# Fitting a minibinder to a SWIM domain protein

How does a small protein cover a greasy surface that has polar groups scattered through it? Burying hydrocarbon is generally favorable, but a polar atom taken out of water needs a new partner, and every side chain needs room. Our site poses that problem with helices and loops that mix aliphatic and aromatic residues with acids, amides and a histidine.

The target comes from zinc finger SWIM domain-containing protein 4-like, of Protostomia, and the binder is a helical minibinder of 68 residues. Every structure and binding verdict here comes from computation, with no experiment behind it.

Target: MIVFIVFQDSHPAIADIHWAVALAHSLGRAELQAMLPLLVKNVQCAPVLSDVLRRCCVAAAGCSRARPAPPRPPTPLRPLLEAALRAYASTTHARLAHISPRHYADFVDFLGKARDTFALAHDGPHQFAALLQEIKLKYKGKKKLMFLVKERFG

Starting binder: MSVLDELLEEYFKKVEKRIKKAKKEYDPVSVQFYRAAYEVVRFAPKKPPKKSGFRPRLRYYLRRLLRR

Here is the predicted structure of the unmutated complex.
Amino acid sequence: MIVFIVFQDSHPAIADIHWAVALAHSLGRAELQAMLPLLVKNVQCAPVLSDVLRRCCVAAAGCSRARPAPPRPPTPLRPLLEAALRAYASTTHARLAHISPRHYADFVDFLGKARDTFALAHDGPHQFAALLQEIKLKYKGKKKLMFLVKERFG
Amino acid sequence: MSVLDELLEEYFKKVEKRIKKAKKEYDPVSVQFYRAAYEVVRFAPKKPPKKSGFRPRLRYYLRRLLRR
């Protein structure tokens, strides 16, 4: 049986998920917080979870979330952040296990989204650096992939 | 039953058909996404705020969901 790996960010149903989240968010923090367990349980797609999180953080931060520091999610959104980070880590390993060269650039773009999401957590940059080091050690024989990873992340 | 409730019922009928089709076509990604949408939309609050302009905009967005 083939186990599917969900990392798509363009499926038609994703817009419906965002619609429902935006509605709950407009009604208040309590309504959004009540929805989070359902999001975490049912949405098993790292880019979608992080995009939901980003949209919620933008609304919470108001008008000035640029450039002295990335906004940190409020405490009620931490379960969503944690779920997104777990999903990024597990999806990264699953994609690499069966990756082909035609997907290297797309995979590196996916890692970029993971880095941005890890940056929202207090110890996130260290966690991402550890993930990146693990990838570099385990897949060092994939020279073109390692070149793209080094080019993107250093 | 409100217009919003009627639109939501129509939406759930369409999503159920899409899940059934995705199962017949062996498309587990679509099954997972449509199930997630079903549960999240079903959970969403049904009483929008009485803020000016909000109900027409909500009705507009829900009609767009039905067209997809």

Each round changes the binder and compares it with the parent, the best design so far.

## Round 1

Q: What would you expect P28E, in helix 2, to do to binding?

A: Probably weaken it greatly, by prediction. P28 rests on target F4, and the glutamate variant has no reliable modelled pose. A charge is presumably a poor substitute for proline's nonpolar ring beside this phenylalanine. The parent stays.

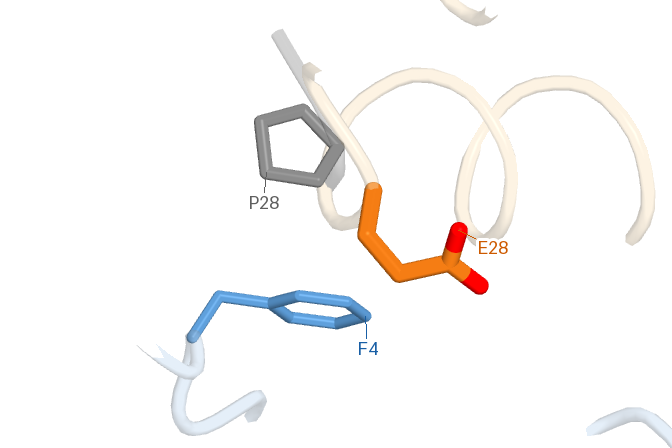
P28E on the parent's pose near target F4, with the old side chain gray, the new one orange and target residues blue. Throughout, dashed lines are the polar contacts of just the one model drawn; only those that persist from model to model count as bonds in the text.

## Round 2

Q: Does F33Y, in helix 2, strengthen the binder's hold?

A: No, predicted binding is far weaker. F33 nestles among target V6, Q8, H11, I14, C45 and V48, while the tyrosine variant cannot be placed with confidence. The added hydroxyl may find neither room nor a partner in this largely nonpolar pocket. We keep the parent.

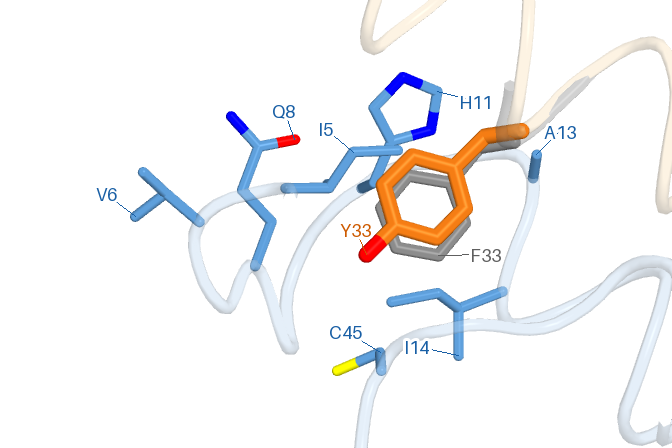
F33Y among target V6, Q8, H11, I14 and C45.

## Round 3

Q: Is Y11E/Y34Q, in helices 1 and 2, affinity-enhancing, affinity-reducing or neutral?

A: Strongly affinity-reducing, by prediction, so it is dropped. Y11 packs against and hydrogen-bonds to target D16, and Y34 lies on target H11 and A13. With both rings gone, no dependable pose emerges. Glutamate could repel D16 and glutamine offers less packing surface, but we cannot apportion the blame.

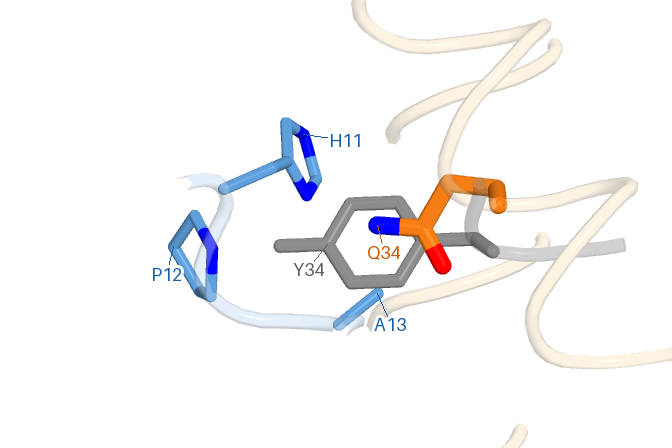
Y34Q overlaid on the parent's pose near target H11, P12 and A13.

## Round 4

Q: Can A36L/A37R, in helix 2, be regarded as beneficial?

A: No, it is predicted to be highly detrimental. A36 sits against target N42 and V43, and A37 just grazes target A13, D16 and I17. The variant's placement is uncertain. Either larger side chain might prop the helix away from the target. Both alanines stay.

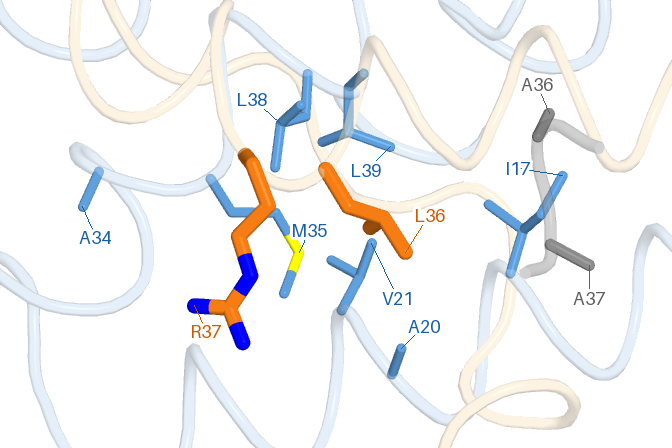
A36L/A37R on the parent's pose, with target I17, A20, M35, L38 and L39.

## Round 5

Q: What should Y34F, in helix 2, do to binding strength?

A: It is expected to reduce it sharply. Only a hydroxyl is removed from the ring lying on target H11 and A13, yet the model no longer settles on a pose. Y34 makes no modelled hydrogen bond to the target, so the contacts leave this loss unexplained. The parent stands.

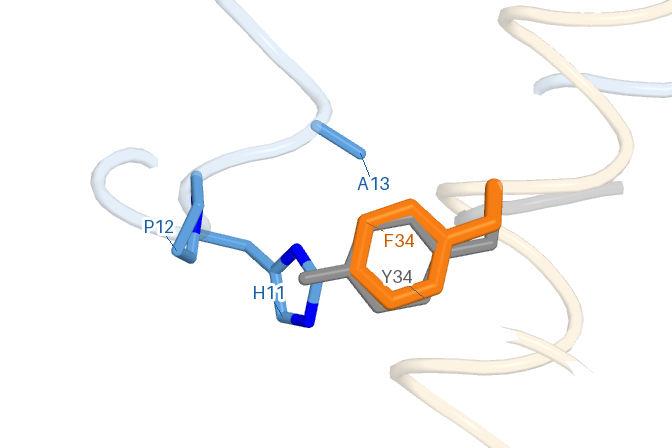
Y34F on the parent's pose beside target H11, P12 and A13.

## Round 6

Q: Does Y34W, at the same position, tighten the hold?

A: Yes, it strengthens predicted binding. Tryptophan keeps target H11 and A13 and also reaches P12. Elsewhere, binder E39 gains target L38, while binder P45 loses target L27. Since phenylalanine fares poorly, this spot may favor a ring with greater reach or a polar group, and indole has both. This becomes the parent.

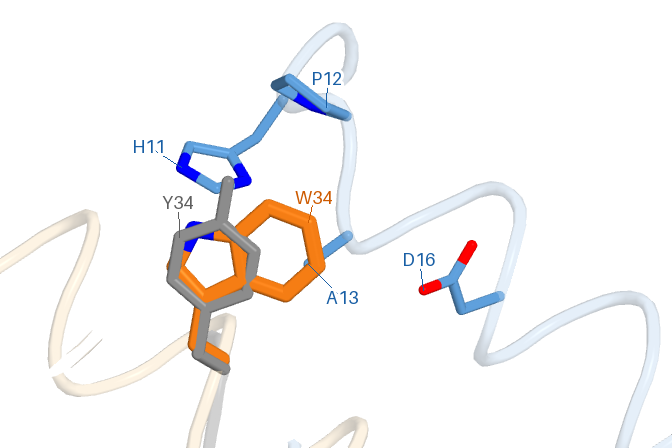
Y34W with target H11, P12, A13 and D16.

## Round 7

Q: How would you categorise A37F, in helix 2: enhancing, reducing or neutral?

A: Markedly affinity-reducing in the model, which finds no trustworthy pose. Alanine's faint contact with target A13, D16 and I17 might suggest a cavity to fill, but the gap is probably too shallow for a ring. A37 stays.

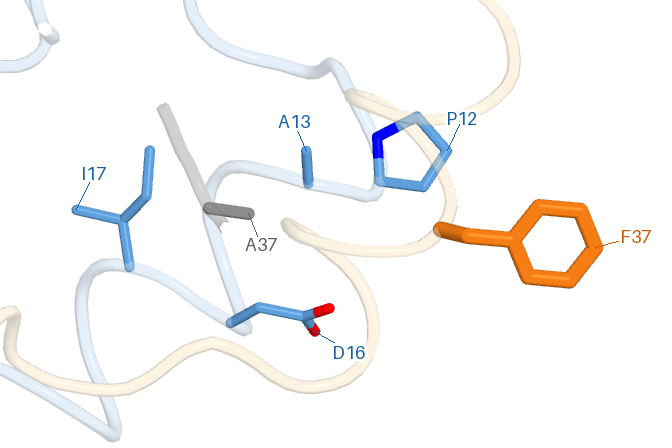
A37F on the parent's pose, facing target A13, D16 and I17.

## Round 8

Q: Is V40I/L65I, in helices 2 and 3, good for engaging the target?

A: No, it is predicted to be inconsequential. I40 keeps valine's contacts with target M35 and L39 and adds I17, while I65 touches target D16 as leucine does. Binder R68 gains a hydrogen bond to the backbone of target P12, but binder E39 loses target L38. Gains and losses may cancel, and the parent is retained.

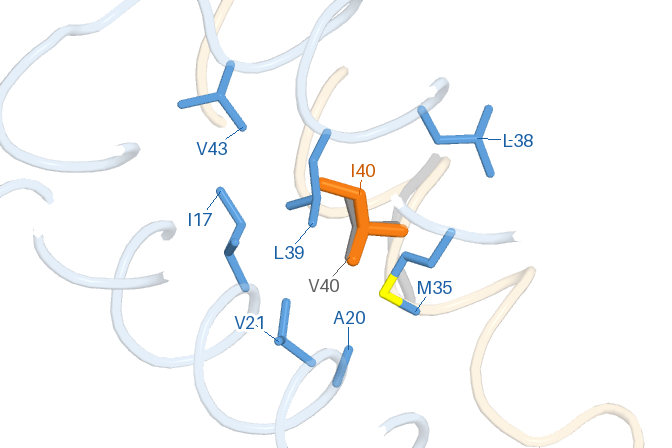
V40I near target I17, M35, L38 and L39.

## Round 9

Q: What do you expect from V40L, in helix 2?

A: It is predicted to strengthen binding. Leucine holds target M35 and L39 and adds both I17 and L38. Binder V41 also picks up target W19, and binder A44 picks up target L23. Leucine branches farther from the backbone than valine or isoleucine, which may fit this hydrophobic hollow better. V40L is carried forward.

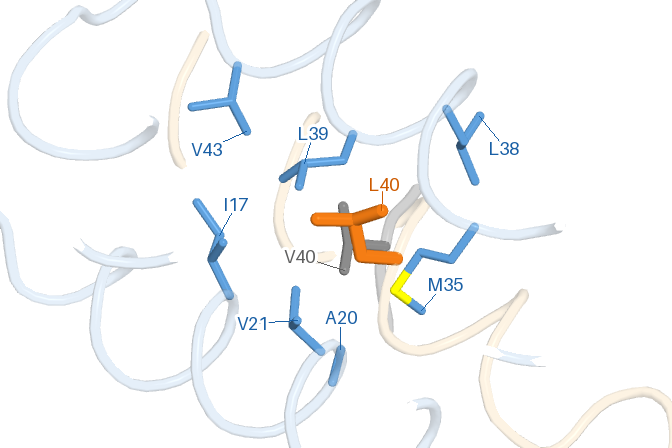
V40L among target I17, M35, L38 and L39.

## Round 10

Q: Does F33L, in helix 2, strengthen the interaction?

A: No, predicted binding stays roughly where it is. Leucine keeps target H11 but gives up Q8, I14, C45 and V48. Meanwhile binder Q32 packs against target Q44 and hydrogen-bonds to its side chain and backbone, perhaps compensating. The pocket seems to tolerate a smaller nonpolar residue better than an added hydroxyl. F33 remains.

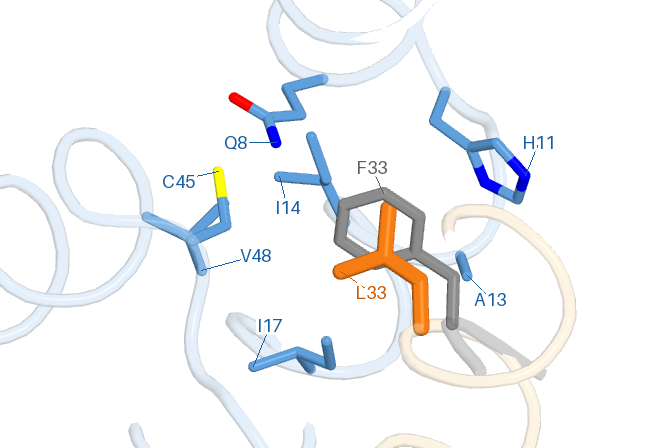
F33L with target Q8, H11, I14, C45 and V48.

## Round 11

Q: Does E39S, in helix 2, count as enhancing, reducing or neutral?

A: Heavily affinity-reducing, as computed. E39 packs against target N42, and with serine the binder has no convincing placement. Serine is shorter and less helix-friendly, either of which could matter, though that modest contact hardly explains so large a loss. We keep E39.

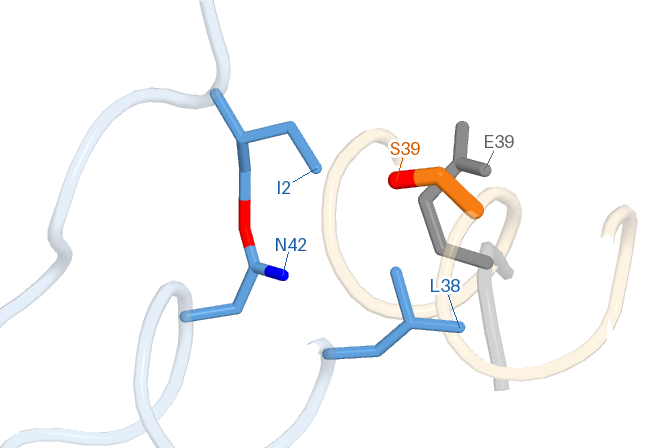
E39S near target L38 and N42.

## Round 12

Q: Can we call F43M/L62N, in helices 2 and 3, beneficial?

A: No, the prediction is severely detrimental, with the pose left in doubt. F43 covers target A34, M35 and L38, and L62 leans on target W19. Methionine gives up a flat ring and asparagine puts an amide against an aromatic surface, so either could be responsible. Neither is kept.

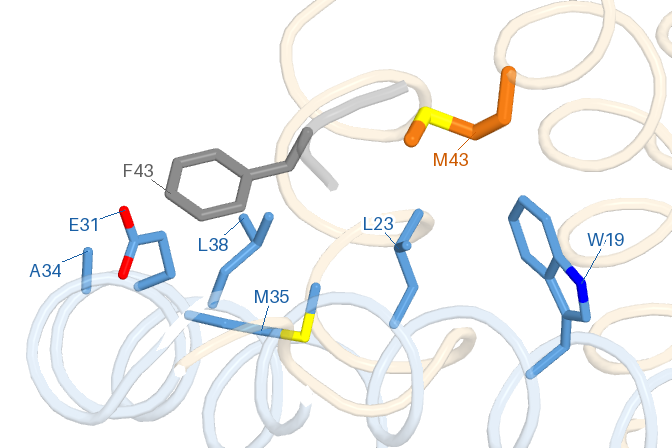
F43M on the parent's pose near target A34, M35 and L38.

## Round 13

Q: What effect would you anticipate from A37W, in helix 2?

A: It is predicted to weaken binding greatly. Where alanine skims target A13, D16 and I17, tryptophan yields no credible pose. As with phenylalanine, crowding is the likely cause. The parent is unchanged.

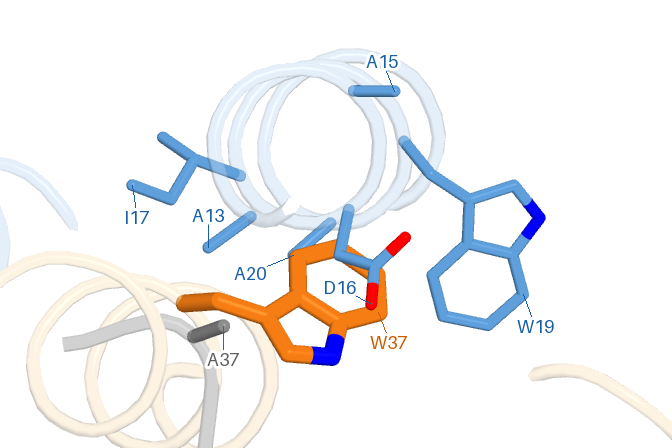
A37W on the parent's pose near target A13, D16, I17 and W19.

## Round 14

Q: Does F43K, in helix 2, improve the grip?

A: No, binding is expected to weaken greatly, and the complex cannot be modelled confidently. Lysine brings a charge to the patch formed by target A34, M35 and L38, which presumably prefers phenylalanine's broad nonpolar face. F43 stays.

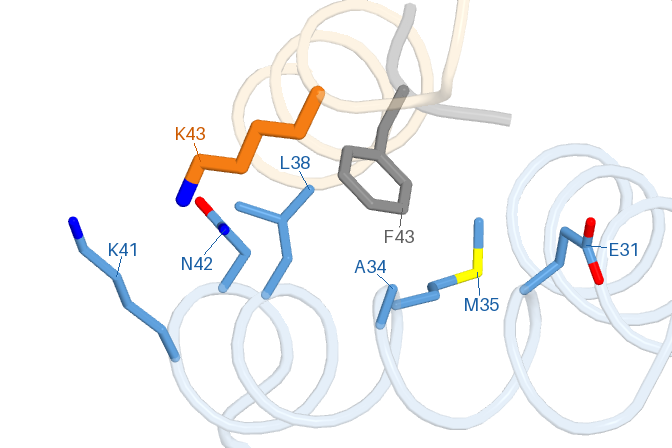
F43K on the parent's pose with target E31, A34, M35 and L38.

## Round 15

Q: Where does A37M, in helix 2, belong: enhancing, reducing or neutral?

A: Strongly affinity-reducing, according to the prediction. Methionine can bend, yet it too leaves the pose unresolved. The space beside target A13, D16 and I17 appears too tight even for a flexible chain, so alanine remains.

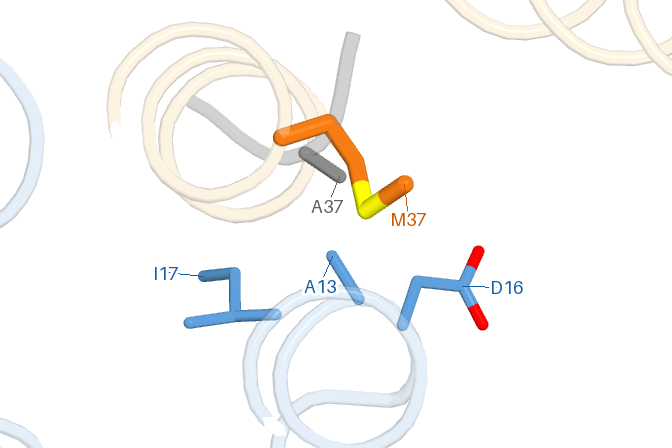
A37M on the parent's pose beside target A13, D16 and I17.

## Round 16

Q: Is A36I, in helix 2, helpful for engagement?

A: No, it is predicted to be very detrimental. Isoleucine keeps target N42 and adds I17 and V43, but the binder shifts. Binder F33, E39 and L40 lose target C45, N42 and L39, respectively. The extra bulk seems to act as a wedge, gaining local contacts at its neighbors' expense. We keep A36.

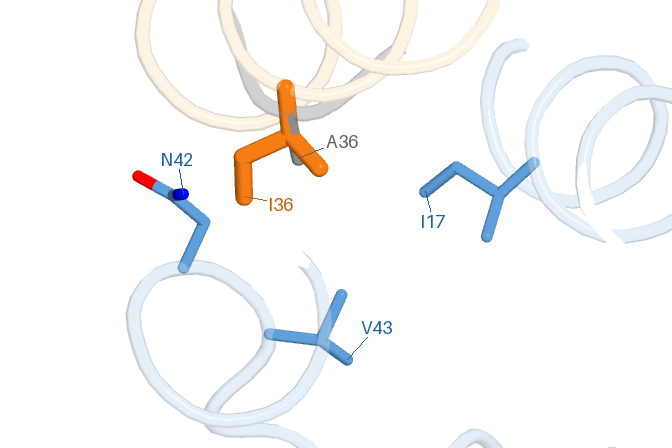
A36I against target I17, N42 and V43.

## Round 17

Q: How would you expect Y11R, in helix 1, to affect binding?

A: Probably weaken it substantially, as modelled. Arginine could in principle pair with target D16, but no secure pose results. Tyrosine both packs against that aspartate and hydrogen-bonds to it, and its geometry may matter more than complementary charge. Y11 stays.

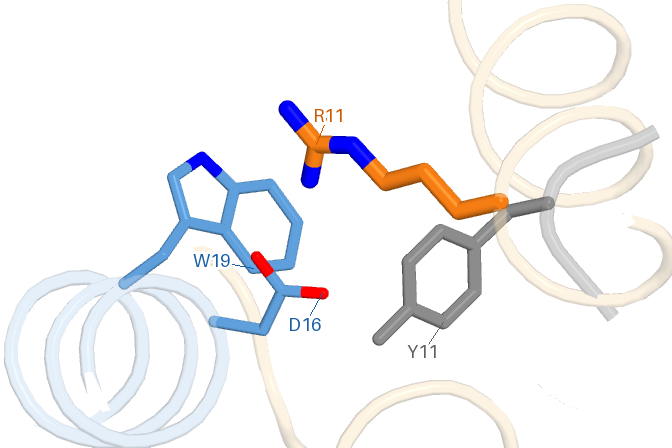
Y11R on the parent's pose near target D16 and W19.

## Round 18

Q: Does Y61Q/L65M, in helix 3, strengthen the hold?

A: Yes, predicted binding is stronger. Both Y61 and Q61 pack on target W19, but the hydrogen bond to it passes from the binder's backbone to glutamine's side chain. M65 touches target D16 and W19, as leucine does, and binder P28 regains target F4. The flexible side chains may settle better around W19, though neither can be credited alone. Both are carried forward.

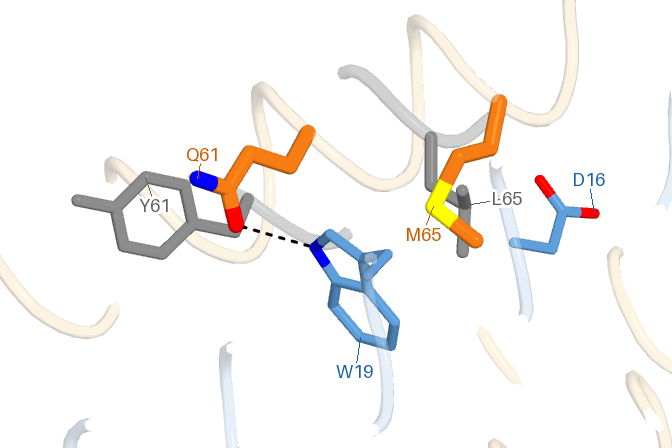
Y61Q/L65M beside target D16 and W19.

## What this target wants

The best design carries Y34W/V40L/Y61Q/L65M. Its predicted binding is far better than the starting binder's, and its interface is modelled with confidence.

Final binder: MSVLDELLEEYFKKVEKRIKKAKKEYDPVSVQFWRAAYELVRFAPKKPPKKSGFRPRLRYQLRRMLRR

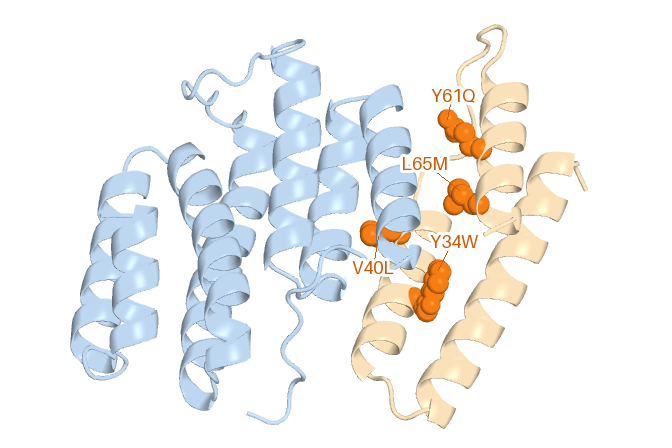
The final complex, with the target pale blue, the binder pale orange and side chains that differ from the start as orange spheres.

The predictions favor a close fit along binder helix 2. They prefer tryptophan at 34, over target H11, P12 and A13, and leucine at 40, among target I17, M35, L38 and L39. Position 43 does best with phenylalanine on target A34, M35 and L38. Position 33 takes a nonpolar side chain, either phenylalanine or leucine. Binder P28, against target F4, and E39, against target L38 and N42, are worth preserving.

Around target D16 and W19, the models favor mixing packing with polar contacts. Binder Y11 hydrogen-bonds to D16 and binder R68 forms a salt bridge with it, while binder L58, L62 and the Q61/M65 pair surround W19.

What the predictions discourage is bulk in place of the alanines at 36 and 37, charge at 11, 28 or 43, tyrosine at 33, phenylalanine at 34 and serine at 39. They favor a larger side chain only where it fits without displacing the rest of the interface.